How does a small protein grip the exposed edge of a β-sheet? The edge offers backbone hydrogen bonds to a partner strand, but water can supply those too, so the partner must also suit the greasy and charged side chains around them. Our target is an AsnC/Lrp ligand binding domain-containing transcription regulator from Mesorhizobium.

Its sequence: MTVRSSIGRDDKARWMRPSVATKIPIWIELEALTAGAVELFERSLQQHPEIEECYTVAGNPDYLLFVSVTAMQEFESLHRNVLSKLPGVRKIRTEFLLRRVLLRAFPD

Our starting minibinder, of 72 residues: MRRRKALLFRLPDDRFALAEMNGGVLTFWDSPKITREELEEEAAERGLEIEYFEADSFSEAFDAAVAELEAQ

Co-folded model of the target and the binder:
């Protein structure tokens, strides 16, 4: 069966249509929240400029990251080489925003 | 009572990912050490019914998830 070819990269480009770069929110839960674990994780983020923003969050999960990619292949590489290697990570939850329903400009 | 479906993907290198779609947001859960059983627990916690798939890459899992979950 070769049905997989119909789900190829052309189809994913249609469904996720980032212009130049799309920020992808990624929620991280750590295995432990000891000071050492937190410091190690946060220091590791400094080594990866692909991670544009990182916020601590109250409750669960522990962190919210934003990364920017121009294509899914780039995300897959980032996921394998960066996100999967971050120290102390228990769970990664990635949210792909498929369609922008509304965007308001707030000049002030 | 019909529950929303989640897709549990088997990926190369014995990795797994769980996908669901809610309100136009496609969500994937994984990690380097997460087991299939832990993803099954994640789906159960959220009241999702699992459908099992295989994909040759994360990109293929993404495309399949959009196709399967958007149709529900």
């Amino acid at each position: 069966m070769t049905v997989r070819s119909s789900i190829g990269r052309d189809d994913k480009a249609r469904w996720m249509r980032p212009s130049v770069a799309t920020k992808i929110p990624i929620w991280i839960e750590l295995e432990a929240l000891t000071a050492g674990a937190v410091e190690l994780f946060e220091r590791s983020l400094q080594q990866h400029p692909e991670i544009e923003e990182c916020y601590t969050v109250a409750g669960n999960p522990d962190y919210l990251l934003f990364v920017s990619v121009t294509a899914m292949q780039e995300f897959e590489s980032l996921h394998r080489n960066v996100l999967s290697k971050l120290p102390g990570v228990r769970k990664i939850r990635t949210e792909f925003l498929l369609r922008r329903v509304l965007l308001r400009a707030f000049p002030d | 009572m019909r529950r929303r479906k989640a897709l549990l993907f088997r990926l190369p290198d014995d990795r797994f990912a769980l996908a669901e779609m809610n309100g136009g947001v496609l969500t994937f859960w994984d990690s380097p050490k997460i087991t299939r059983e832990e993803l099954e627990e994640e789906a159960a916690e959220r009241g999702l019914e699992i459908e099992y798939f295989e994909a040759d890459s994360f990109s293929e899992a993404f495309d399949a998830a959009v196709a399967e979950l958007e149709a529900q």

Every structure and every effect on binding here is computed, not measured.

At the start, the binder's third strand pairs with the target's edge, with L26, F28 and D30 bonding to the backbone of target F96, T94 and I92. From the binder's second helix, F58 and F62 cover a hydrophobic patch around target M72 and F96. Each round mutates the best design so far and is compared with it.

What is the predicted outcome of L26F/F28N/E70K? A reduction in binding. The pose shifts, and binder positions 26 and 28 lose their backbone bonds and their packing on target L98 and F96. In the second helix, K70 gains a salt bridge to target D11, apparently poor payment for the disrupted pairing.

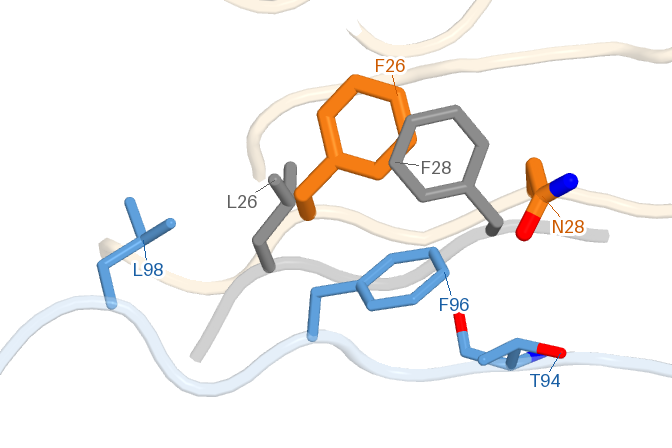
L26F and F28N near target T94, F96 and L98, with old side chains gray, new ones orange and target residues blue. Throughout, dashed lines are the polar contacts of just the one model drawn; the text counts only contacts that most of the models share.

Does T27H/D30V/F58V give the target a stronger partner? No, a far weaker one is predicted. Binder T27 lay against target R93 and E95, D30 bonded to H79, and F58 filled the patch. The variant cannot be placed reliably, so we have no new contacts to read and cannot single out a mutation.

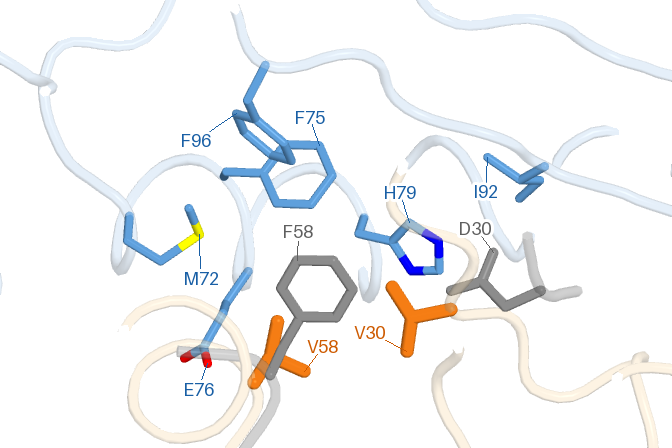
F58V and D30V with target M72, F75, E76, H79, I92 and F96.

Has binding improved with R15A/F28I/F62N? No, predicted binding declines. Binder R15, in the second strand, only grazed the target, and I28 keeps the contacts of F28. Small, polar N62 still meets target M72 but no longer reaches F96 or L98, making lost hydrophobic cover a plausible cause.

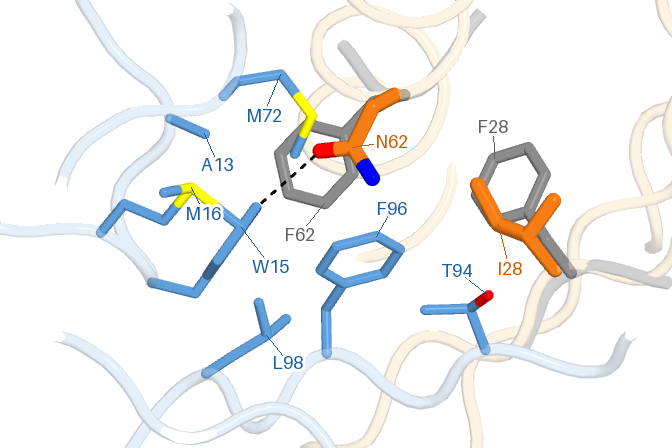
F28I and F62N with target residues including M72, T94, F96 and L98.

Is W29F likely to hurt the interaction? No, it should help, and we carry it forward. Both rings at this position of the pairing strand rest on target R93, as aromatic faces often do on arginine. The smaller ring may fit more comfortably, but the contacts do not show why.

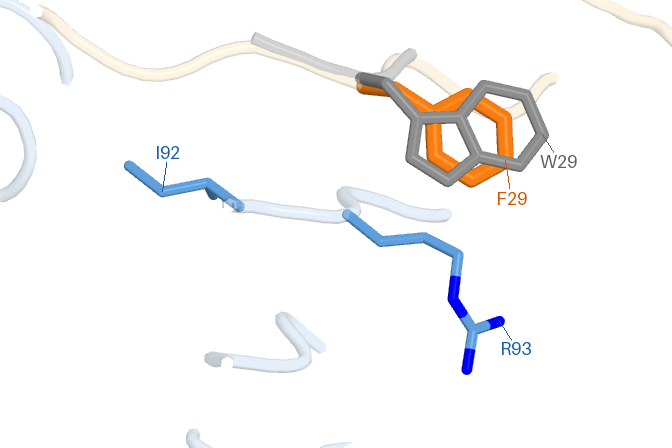
W29F beside target I92 and R93.

Is the K33F variant a stronger or weaker binder? Weaker, by prediction. In the loop after the pairing strand, lysine formed a salt bridge with target E31. Phenylalanine finds no lasting contact, so we seem to have traded a charge pair for an idle greasy ring.

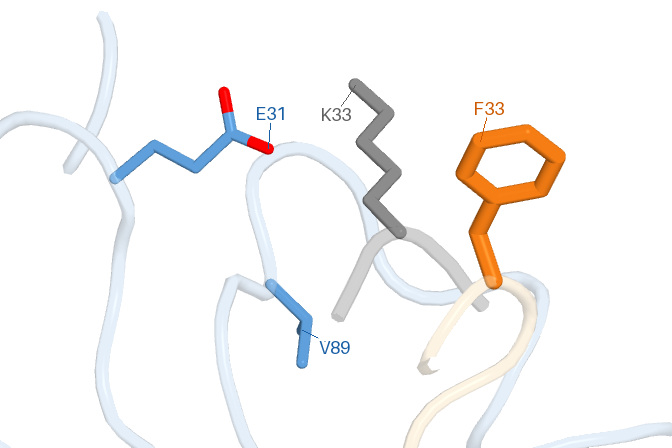
K33F near target E31 and V89.

What does A55G do to binding? It reduces it, in the prediction. Neither residue at this position in the binder's fourth strand keeps contact with the target, so the interface offers no explanation. Glycine's flexibility may loosen the binder's own sheet.

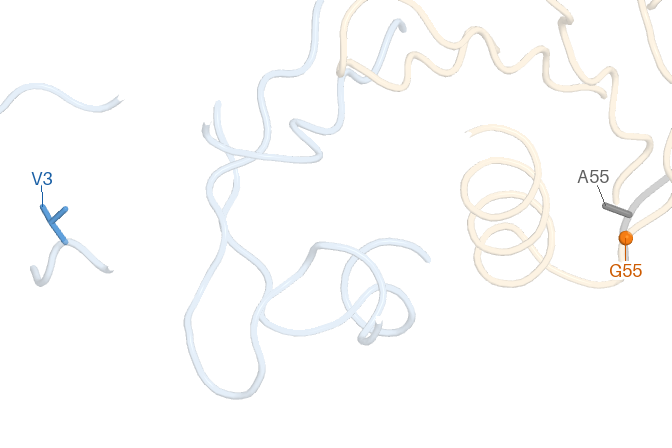
A55G with target V3.

Does F28L/D30E/E38G make a stronger partner? No, it is expected to be much weaker. Binder L28 and E30 preserve the backbone pairing, and E30 still bonds to target H79. G38, however, loses the first helix's salt bridge to target R90, and glycine tends to destabilize helices. Binder P32 also leaves target S84. Any of these changes could contribute.

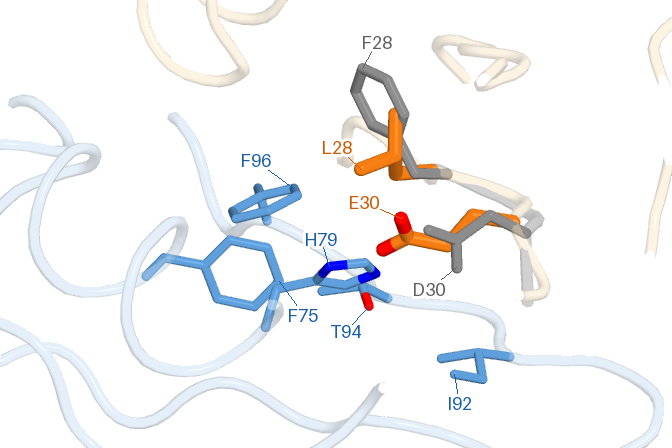
D30E and F28L with target F75, H79, I92, T94 and F96.

Does binding improve with F28M/F58Y/F62Y? Yes, predicted binding improves, and all three mutations are kept. Binder M28 retains the contacts with target T94 and F96, while Y62 stays on M72 and F96. Y58 now touches H79 in place of F96. Tyrosine may suit a greasy patch with a polar rim, though the credit belongs to the set.

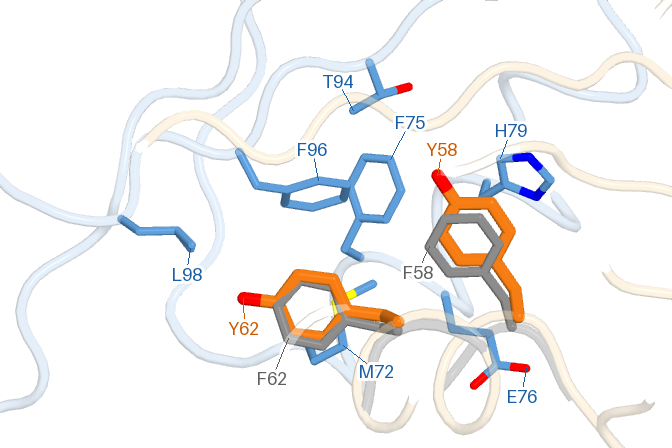
F58Y and F62Y against target M72, F75, E76, H79, T94, F96 and L98.

Is M28L likely to hurt? Yes, it probably does. Leucine makes the same contacts with target T94 and F96, but binder D30 stops packing against target H79, and binder S59 loses its backbone bond to target E76. Unbranched methionine may let its neighbours settle better.

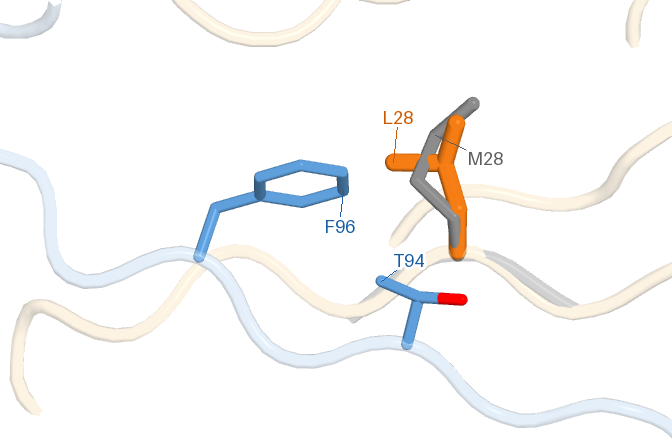
M28L beside target T94 and F96.

Is R15F/F29S/Y62S stronger or weaker? Weaker, as modelled. Binder F15 gains contact with target H79, but S29 only brushes R93, and S62 keeps M72 while losing F96. Removing two rings probably costs more than the new one returns.

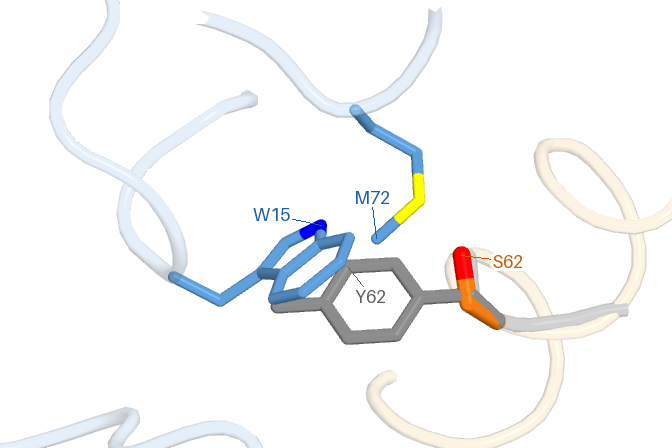
Y62S with target W15 and M72.

What is the outcome of D30T/S31F/S57M? A large reduction in predicted binding. Binder T30 keeps the aspartate's bonds. In the loops, F31 exchanges a hydrogen bond to the backbone of target R90 for packing on K91, and M57 settles against target E76. Yet the pose shifts, pulling binder M21 and V25 off target L98 and L97. Added bulk at one end of the strand may unseat the other.

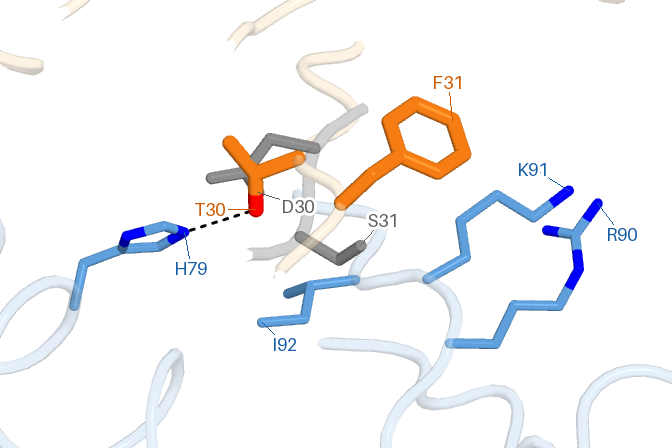
D30T and S31F with target H79, R90, K91 and I92.

Does R15A/F29Y/E42A give a stronger partner? No, a weaker one is predicted. Binder Y29 still lies on target R93, and A15 gives up only a glancing contact. A42 removes the first helix's salt bridge to target K91, the most visible loss, though it is not tested alone.

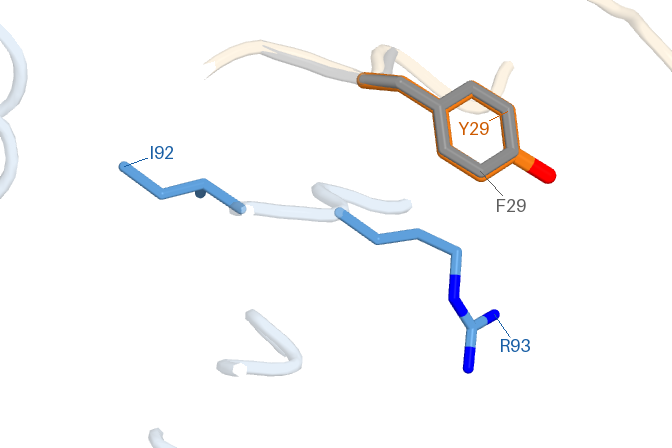
F29Y beside target I92 and R93.

Is binding better with L26N? No, predicted binding falls sharply. Asparagine keeps the backbone bond to target F96 but abandons L98. Binder M21 and G24 lose their hold on L98 too, suggesting that the leucine's hydrophobic packing secures this whole end of the interface.

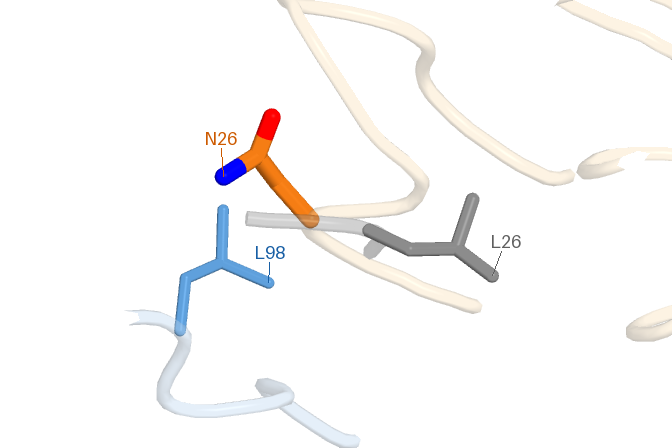
L26N beside target L98.

Is R15H/S31G/E38D likely to hurt? No, it should help, and this becomes the best design so far. Binder H15 makes no lasting contact, D38 barely reaches target R90, and G31 gives up serine's hydrogen bond to that residue. Nearby, binder P32 gains target V89 and binder I34 gains R90, while Y58 regains F96. Glycine may let the loop nestle closer, but the three mutations are not separated.

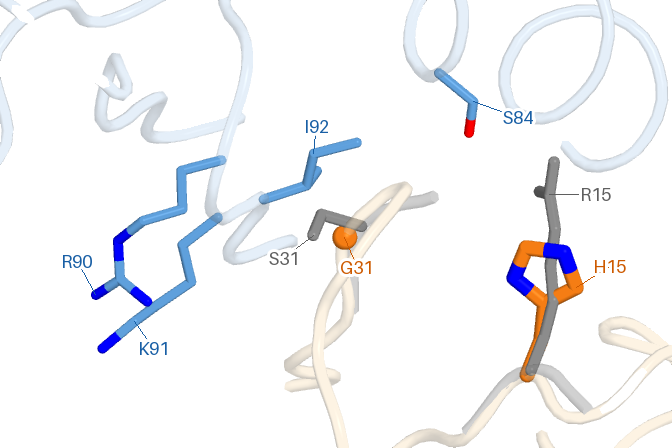
S31G and R15H near target S84, R90, K91 and I92.

Is E45S/S59L/D63Q stronger or weaker? Neither, it is predicted to be about on par, and is not kept. Binder helix positions 45 and 63 stay clear of the target. L59 swaps serine's side-chain bond to target E76 for packing on M72, Q73 and E76, while binder Y58 loses M72. Gains and losses seem to cancel.

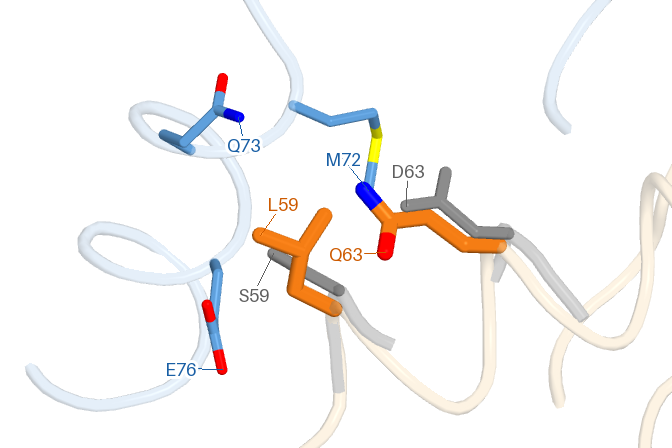
S59L and D63Q with target M72, Q73 and E76.

What is the outcome of A17V/K33D/S59L? No meaningful shift in predicted binding, so we keep the existing design. Binder V17, in the second strand, stays out of contact, and L59 makes much the same trade as before. D33 brings a like charge near target E31 with no evident net cost, perhaps because K33 by now scarcely touches it.

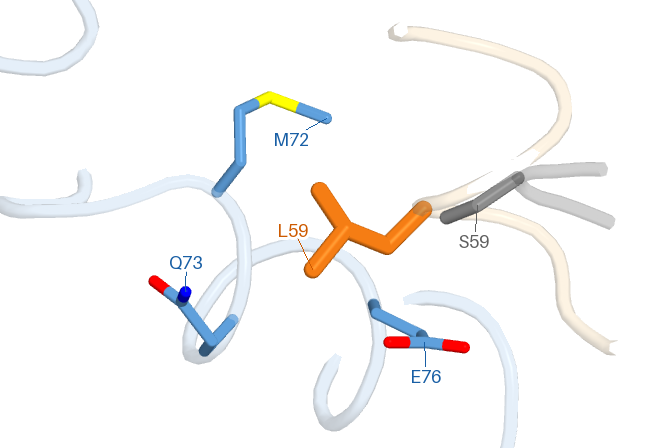
S59L against target M72, Q73 and E76.

The best design overall comes from round 14 and carries R15H/F28M/W29F/S31G/E38D/F58Y/F62Y. It is predicted to bind far better than the start, with a confidently modelled interface.

Its sequence: MRRRKALLFRLPDDHFALAEMNGGVLTMFDGPKITREDLEEEAAERGLEIEYFEADSYSEAYDAAVAELEAQ

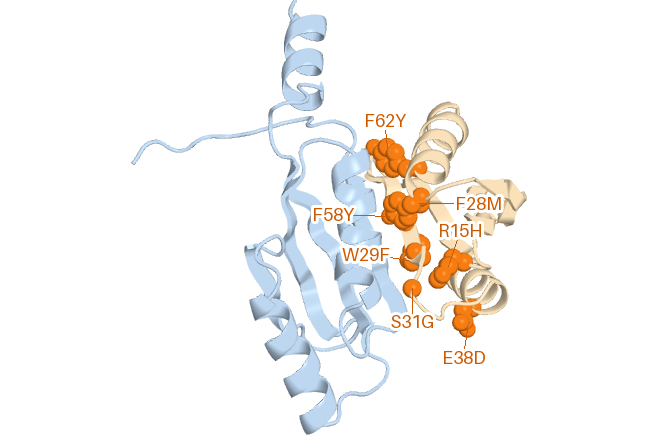
The final complex, with the target pale blue, the binder pale orange and side chains that differ from the start as orange spheres.

So what does this target want? The predictions favor a strand paired along target I92 to L98, with side chains that support the pairing. On the binder, that means leucine at 26 against target L98, methionine rather than leucine at 28 against F96, and phenylalanine rather than tryptophan at 29 against R93. The best design also covers the target's M72 and F96 patch with tyrosines at 58 and 62, bonds to H79 through D30, pairs E42 with K91, and has glycine at 31. Binder position 59 appears to accept serine or leucine.

The predictions argue against asparagine at binder position 26, phenylalanine at 33 and glycine at 55. Small polar residues at 62 and replacements for D30 also fare poorly, though always alongside other mutations. Above all, backbone pairing can survive while predicted binding falls, so the side chains around it need to fit as well.